# Mutations in a minibinder designed against a HipA N-terminal subdomain

Target, a bacterial HipA N-terminal subdomain 1 domain-containing protein: MKQAGIFVNDVFCGILTEDEEGFHFAYDKSYLERKDAAPVSPTMPLTQRQYDKEMMFPVFDGLIPEGWLLDIASSSWKINPRDRMSLLMACCKDCIGNISVKPMSHE

Starting binder, 90 residues: GLEKRADELMELIDEYLEENMKEFGLDKDPEVRKDAKEVRKETRKMILKAIRKEAKKRGVSEDEAFRIREPQLLQLVRIQANLVVVEALQ

Predicted complex (target, then binder):
């Protein structure tokens, strides 16, 4: 199981989880109570229920760089280019866009 | 030359590796430190191979190929340093 914190404009938004069933995203309760809360995507409106997909959510997958840099990075002995979760956390930990992704300990 | 420029990037990756390990409380974990050394070494090899290939493909000097790709190489060093802690926390 892999987990990442999703931040929107440096505000903790929710948790993205990968497990044997696929990918799961849930907005944080405190985020949902914010007056200025915005969804991560028009296709993922604010809700208390968990989103589930077999593949990485497009809004997050689209944050992973493509082309020359990805080809070089994915040739690393430590990363499988199919491991979208690890790529997301590595590439978007220091993103300058409005969405950033931080790896989380299971503890 | 290219090797000198790669070594300068390795000074940056050393800083990022230490910052990342310290941020997550992993700086005293011998397994994580071993992984960091391996990632550093592999990243240097990746940079040299990638720039030599780019120079040959473009028909330019290695220095010029490096200059063309330098923004992406700076990203690569940061990504590689991030991978050490990503793998350790998962």
């Amino acid at each position: 199981m892999k987990q990442a914190g999703i931040f929107v404009n440096d505000v903790f938004c929710g948790i993205l989880t990968e497990d044997e069933e696929g990918f799961h995203f849930a907005y944080d309760k405190s985020y949902l109570e914010r007056k200025d809360a915005a969804p991560v995507s028009p296709t993922m409106p604010l809700t208390q229920r968990q989103y589930d997909k077999e593949m990485m959510f497009p809004v997050f997958d689209g944050l992973i760089p493509e082309g020359w840099l990805l080809d070089i990075a994915s040739s690393s002995w430590k990363i499988n280019p199919r491991d979208r979760m690890s790529l997301l956390m590595a590439c978007c930990k220091d993103c300058i866009g409005n969405i950033s992704v931080k790896p989380m300990s299971h503890e | 030359g290219l090797e000198k420029r790669a070594d300068e990037l390795m000074e940056l990756i050393d800083e990022y590796l230490e910052e990342n390990m310290k941020e997550f409380g992993l700086d005293k974990d011998p397994e994580v430190r071993k992984d960091a050394k391996e990632v550093r070494k592999e990243t240097r090899k990746m940079i040299l191979k990638a720039i030599r290939k780019e120079a040959k493909k473009r028909g330019v000097s290695e220095d010029e190929a490096f200059r063309i790709r330098e923004p992406q190489l700076l990203q690569l060093v940061r990504i590689q340093a991030n991978l050490v802690v990503v793998e350790a926390l998962q």

The site centres on a helical stretch of the target bearing Trp68, Leu69, Ile72 and Ala73, the loop that follows it, and a second patch around Ala90, Lys93 and Pro103. The binder meets it with three helices. All structures and outcomes here come from computational prediction, and none is measured in an assay. Each mutant is made from, and compared with, the best design so far, called the baseline.

## 1. Val39 to Glu

Val39, in binder helix 2, packs against the target's Trp77. With Glu in its place, the binder is predicted to match the baseline, which is retained. Glu39 finds no stable partner, while binder Ile79 gains contact with target Ala90. The valine's packing appears dispensable.

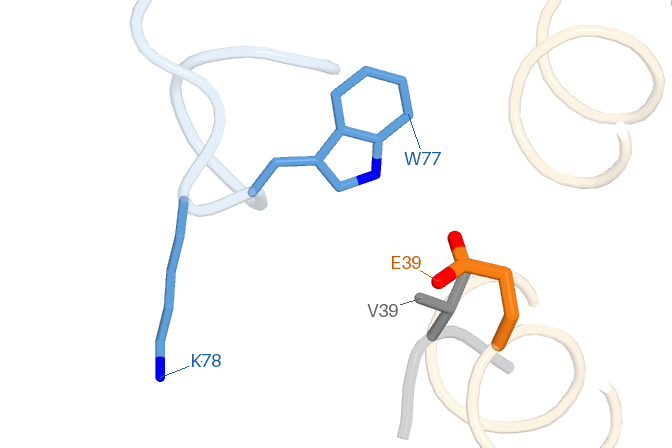
Val39 to Glu with target Trp77 and Lys78, showing the old side chain in gray, the new in orange and target residues in blue. Each close-up shows one of several predicted models, with close polar atoms joined by dashes; the text counts only contacts that most of the models share.

## 2. Gln72 to Glu

Gln72, in binder helix 3, lies against target Trp68. The mutation is neutral for predicted binding and is not kept. Glu72 still meets Trp68 and also reaches target Leu69, probably because its similar shape preserves the packing despite the charge.

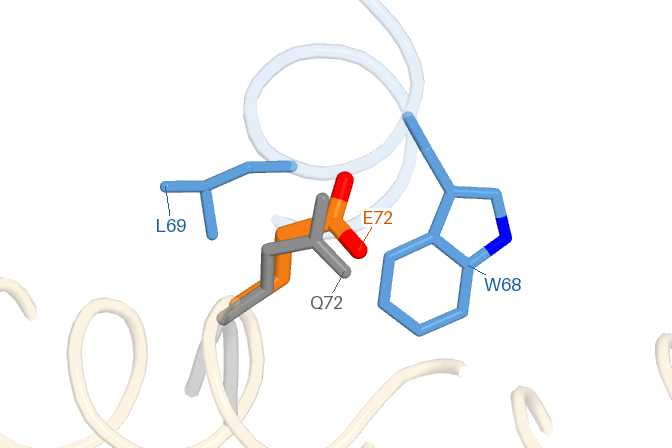
Gln72 to Glu with target Trp68 and Leu69.

## 3. Glu23 to Leu

Glu23, in binder helix 1, forms a salt bridge with target Lys93. Compared with the baseline, the mutant's computed binding is worse, so Glu stays. Leu23 only grazes the lysine, and the loss of the charge pair is the likely cost.

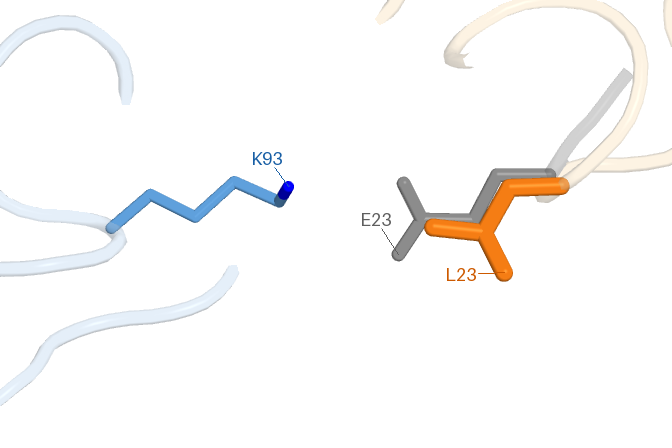
Glu23 to Leu with target Lys93.

## 4. Leu76 to Pro

Leu76, in binder helix 3, sits against target Leu69, Ile72 and Ala73. The mutant performs far worse than the baseline in prediction and is discarded. It cannot be placed on the target with confidence. Proline shortens a central hydrophobic side chain and lacks the backbone NH needed within a helix, and either could be responsible.

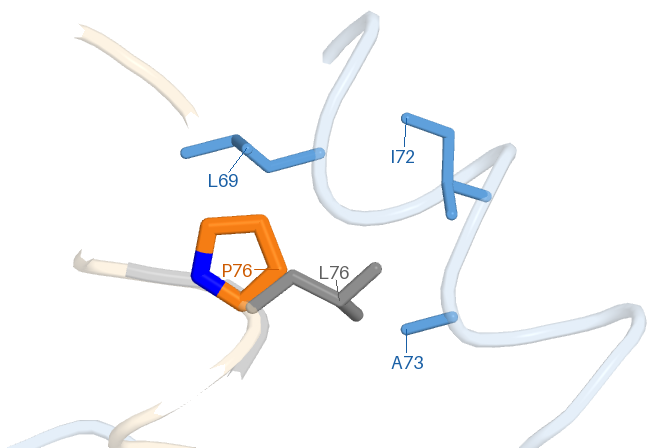
Leu76 to Pro with target Leu69, Ile72 and Ala73.

## 5. Leu83 to Phe

Leu83, in binder helix 3, contacts target Ile79 and Ala90. With Phe here, the binder is predicted to outperform the baseline, and this mutant replaces it. Phe83 keeps those contacts and adds target Lys78. The larger ring plausibly fills this mostly nonpolar patch more completely.

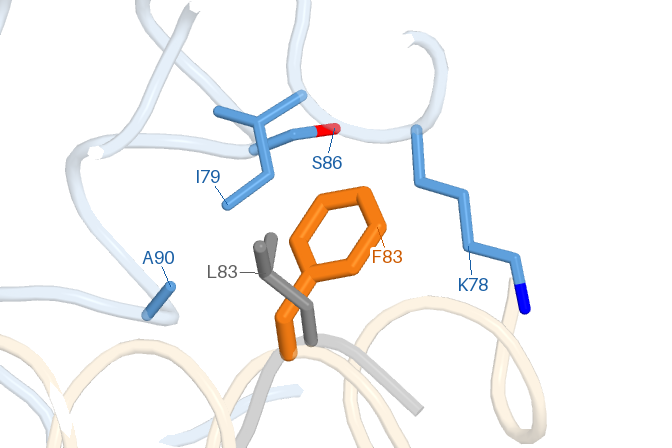
Leu83 to Phe with target Lys78, Ile79, Ser86 and Ala90.

## 6. Leu89 to Met

Leu89, at the end of binder helix 3, rests on target Pro103 and Ser105. The exchange is neutral for modelled binding, and Leu is retained. Met89 additionally touches target Met104, but binder Val86 loses target Ser86. Either hydrophobic side chain seems adequate here.

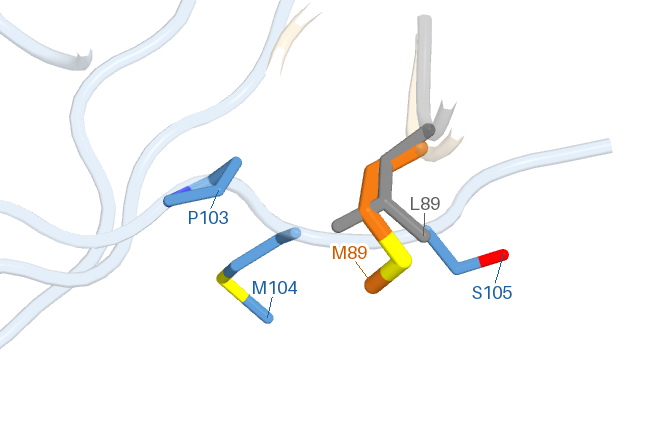
Leu89 to Met with target Pro103, Met104 and Ser105.

## 7. Glu38 to Met

In the current baseline, Glu38 of binder helix 2 only brushes target Lys78. The mutant's predicted binding is judged equivalent, and the baseline stands. Met38 is just as marginal, skimming target Trp77, while binder Glu42 gains packing on that tryptophan. Position 38 probably contributes little with either residue.

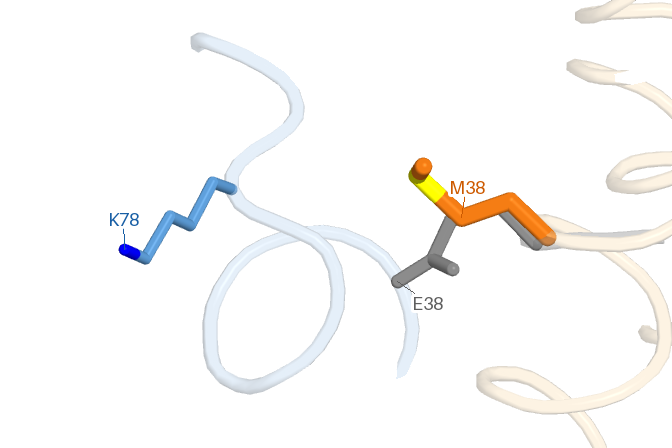
Glu38 to Met with target Lys78.

## 8. Val39 to Thr

Binder Val39 now packs against target Lys78. The Thr mutant performs better than the baseline in prediction and is carried forward. Thr39 itself hardly touches Lys78, but binder Asp35 gains a salt bridge to it, and binder Gln90 loses contact with target Met89. A small polar neighbour may help the lysine settle near Asp35, a pairing not gained with the longer Glu39.

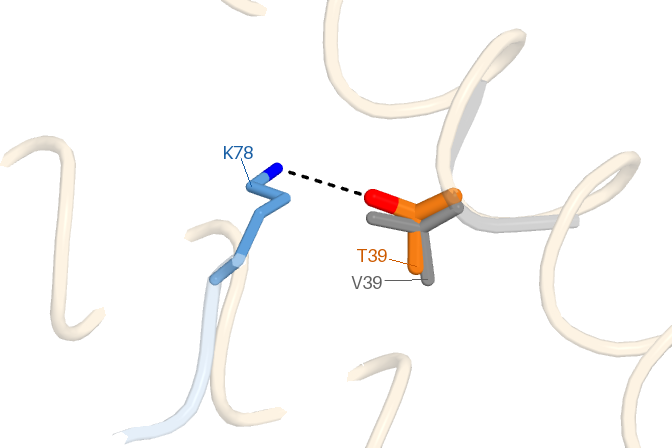
Val39 to Thr with target Lys78.

## 9. Gln80 to Met and Glu87 to His

Both positions lie in binder helix 3. Gln80 makes only glancing contact with target Ala73 and Ile79, and Glu87 forms a salt bridge with target Lys78. With both mutations, the binder is predicted to outperform the baseline and takes its place.

Met80 packs on target Ile79, while His87 lies against Lys78 and hydrogen-bonds to its backbone. Binder Phe83 exchanges target Lys78 for Leu87. Added nonpolar packing and the backbone bond may outweigh the lost salt bridge, but the gain cannot be assigned to either mutation alone.

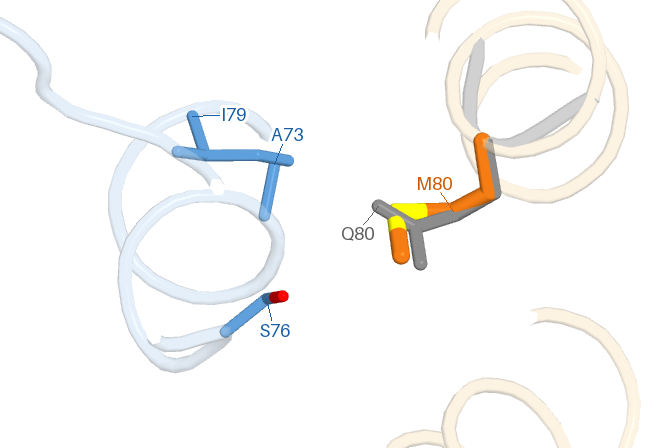
Gln80 to Met with target Ala73, Ser76 and Ile79.

## 10. Leu76 to Arg and Asn82 to Thr

In binder helix 3, Leu76 covers target Leu69, Ile72 and Ala73. Asn82 packs on target Ala90 and Lys93 and hydrogen-bonds to Asp94 and the Ala90 backbone. The pair is a large downgrade to predicted binding and is dropped.

Arg76 retains only Ile72, through packing and a backbone hydrogen bond. Thr82 keeps the packing but loses the hydrogen bonds. Binder Ala50 and Glu54 also release target Trp68, and binder Met46 releases Ala73. A charge on a hydrophobic patch and a shortened polar side chain are both plausible causes.

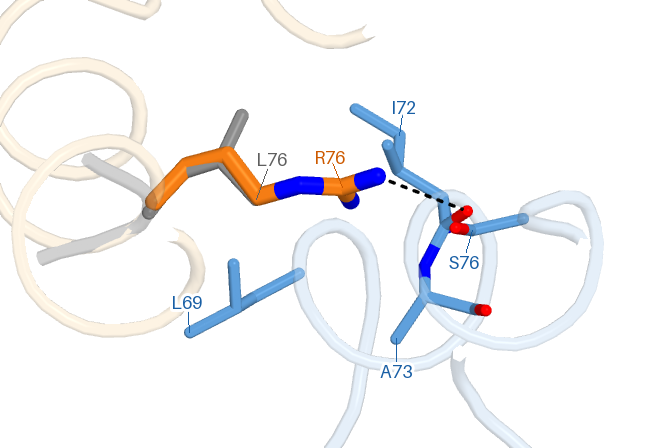
Leu76 to Arg with target Leu69, Ile72, Ala73 and Ser76.

## 11. Met80 to Ala and Gln90 to Asn

Binder Met80 packs on target Ile79, and the binder's terminal Gln90 touches target Lys2 and hydrogen-bonds to Ser86. The double mutant's computed binding is far worse, and neither mutation is kept.

Asn90 preserves the glutamine's contacts. Ala80 instead meets target Trp77, as do binder Thr43, Leu76 and Ile79. Target Lys78 loses its salt bridge to binder Asp35 and a hydrogen bond that Thr39 makes in the baseline. Removing methionine's bulk may let this target loop rearrange, although the mutations are not separated.

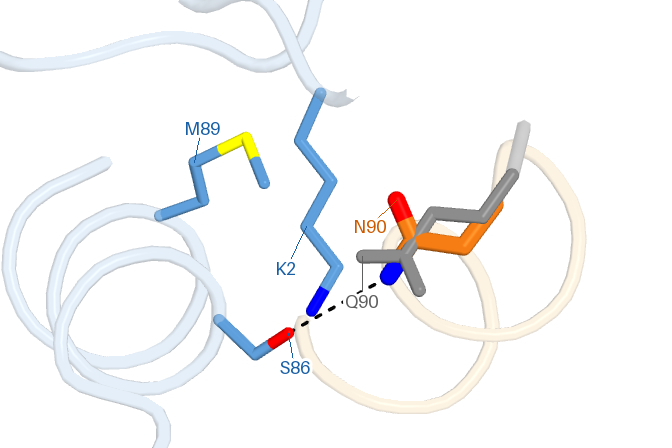
Gln90 to Asn with target Lys2, Ser86 and Met89.

## 12. Phe24 to Tyr

Phe24, in binder helix 1, packs against target Lys93 and Pro103. The mutant performs on par with the baseline in prediction and is not adopted. Tyr24 keeps the packing and adds a hydrogen bond to the Pro103 backbone. That bond may do little more than replace bonds to water.

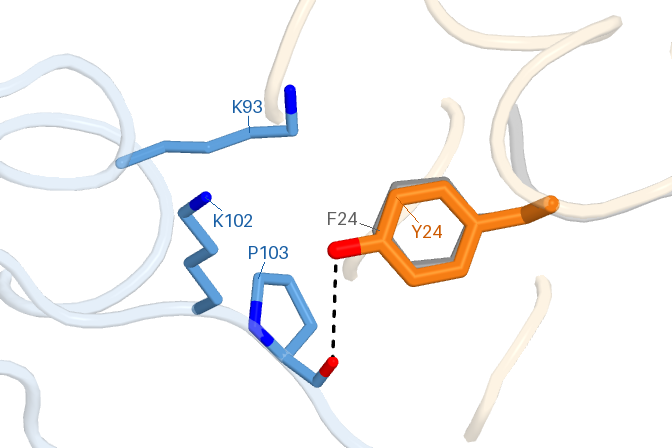
Phe24 to Tyr with target Lys93, Lys102 and Pro103.

## 13. Asp35 to Tyr

Asp35, in binder helix 2, holds a salt bridge to target Lys78. With Tyr here, the binder is predicted to fall far below the baseline, so Asp remains. Tyr35 has no lasting target contact. Binder Thr39 loses its bond to Lys78 and, with Thr43 and Leu76, meets target Trp77, while binder Phe24 and Met46 lose some packing. The negative charge probably helps position the target loop.

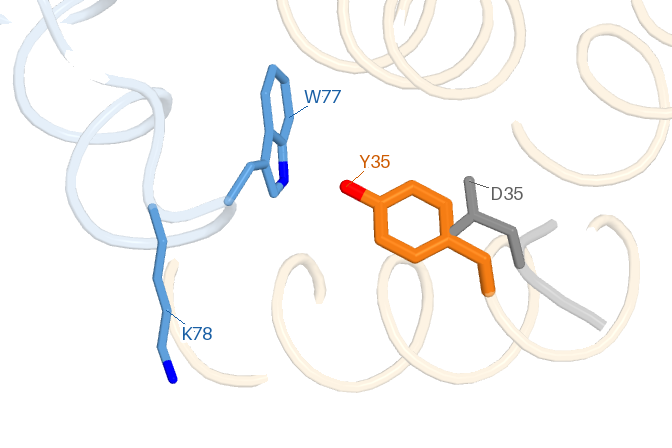
Asp35 to Tyr with target Trp77 and Lys78.

## 14. Gln90 to Arg

Binder Gln90 contacts target Lys2 and hydrogen-bonds to Ser86. The mutation is a downgrade to expected binding and is set aside. Arg90 makes no consistent contact, and binder Val86 loses target Pro103, although binder Glu38 gains a salt bridge to target Lys78. A long, positive side chain may fit poorly beside Lys2, where both neutral amides stay in contact.

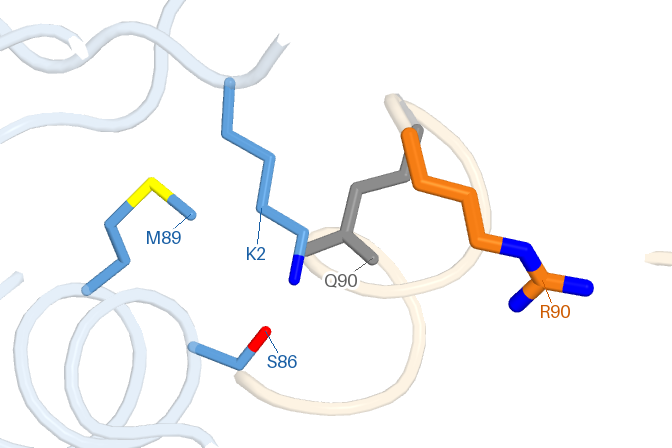
Gln90 to Arg with target Lys2, Ser86 and Met89.

## 15. Ile79 to Ala

The binder's Ile79, in helix 3, packs against target Leu69 and Cys91. The mutant's modelled binding is far worse than the baseline's, and Ile is retained. Ala79 keeps Cys91 but exchanges Leu69 for target Trp77. Binder Phe83 loses target Ser86 and Leu87, and binder His87 loses its bond to the Lys78 backbone. The missing bulk probably unsettles the surrounding hydrophobic core.

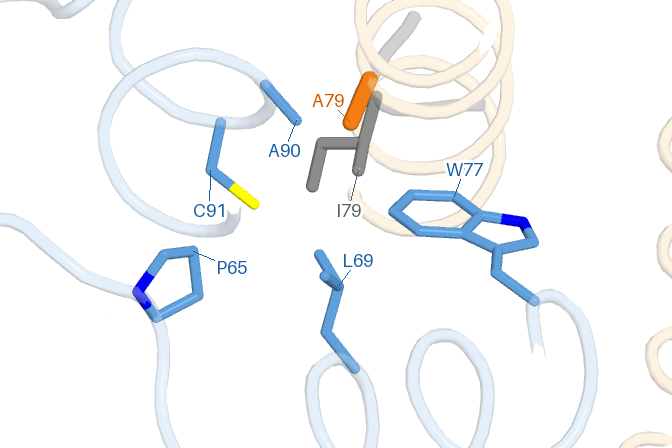
Ile79 to Ala with target Pro65, Leu69, Trp77, Ala90 and Cys91.

## 16. Glu42 to Pro

Glu42, in binder helix 2, packs on and hydrogen-bonds to target Ser76. The mutant performs far worse in prediction and is discarded. Pro42 makes no stable contact, binder Met46 loses target Ile72 and Ala73, and Thr39 loses its bond to target Lys78. New packing of binder Ile79 on target Ala90 and Met80 on Trp77 does not compensate. Losses on both sides of the proline suggest a distorted helix.

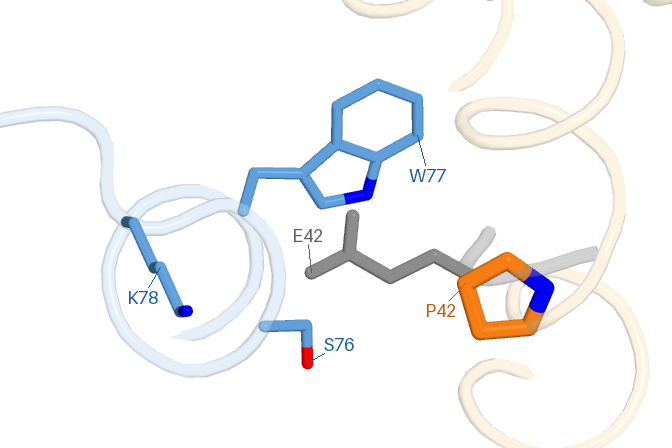
Glu42 to Pro with target Ser76, Trp77 and Lys78.

## 17. Asp35 to Glu

Binder Asp35 pairs with target Lys78. With Glu here, the binder is predicted to match the baseline, which is retained. Glu35 preserves the salt bridge, and binder Glu38 forms another to the same lysine. Taken with the Tyr mutant, this suggests that charge matters more than exact length.

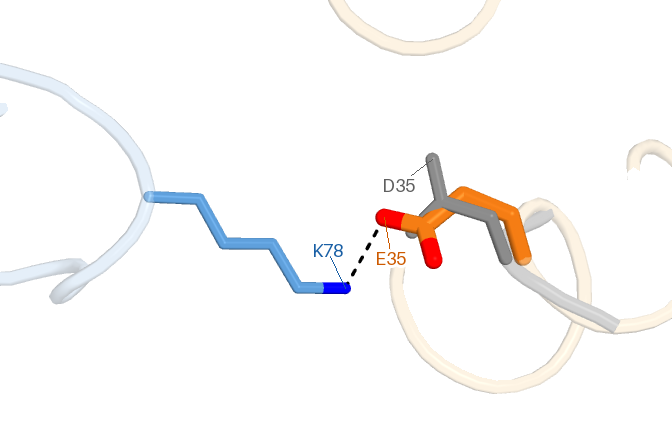
Asp35 to Glu with target Lys78.

## Final design and what the predictions favor

The best design is mutant 9, carrying Val39 to Thr, Gln80 to Met, Leu83 to Phe and Glu87 to His. Its interface is modelled with confidence, and its predicted binding is far better than that of the starting binder.

Final sequence: GLEKRADELMELIDEYLEENMKEFGLDKDPEVRKDAKETRKETRKMILKAIRKEAKKRGVSEDEAFRIREPQLLQLVRIMANFVVVHALQ

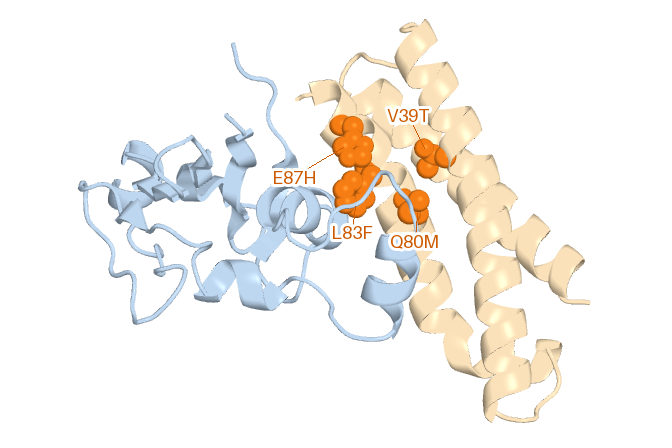
The final complex, with the target in pale blue, the binder in pale orange and side chains that differ from the start as orange spheres.

The predictions favor a well-filled hydrophobic face on binder helix 3. Leu76 and Ile79 cover the target's Leu69 region, while Phe83 and Met80 meet the target's Ile79, though Met80 is only tested alongside other mutations.

Around this core, they favor acidic residues at binder positions 23 and 35, opposite target Lys93 and Lys78, and a small polar Thr at 39. The best design also has hydrogen bonds from Glu42, Asn82, His87 and Gln90, whose individual worth is less certain. Binder positions 24, 38, 72 and 89 tolerate the alternatives tried.

The predictions disfavor proline within the binder's interface helices, small or charged residues in the core, loss of the acids at 23 and 35, and Arg at 90. New contacts with target Trp77 are no sign of progress in themselves, since they accompany several of the largest predicted losses.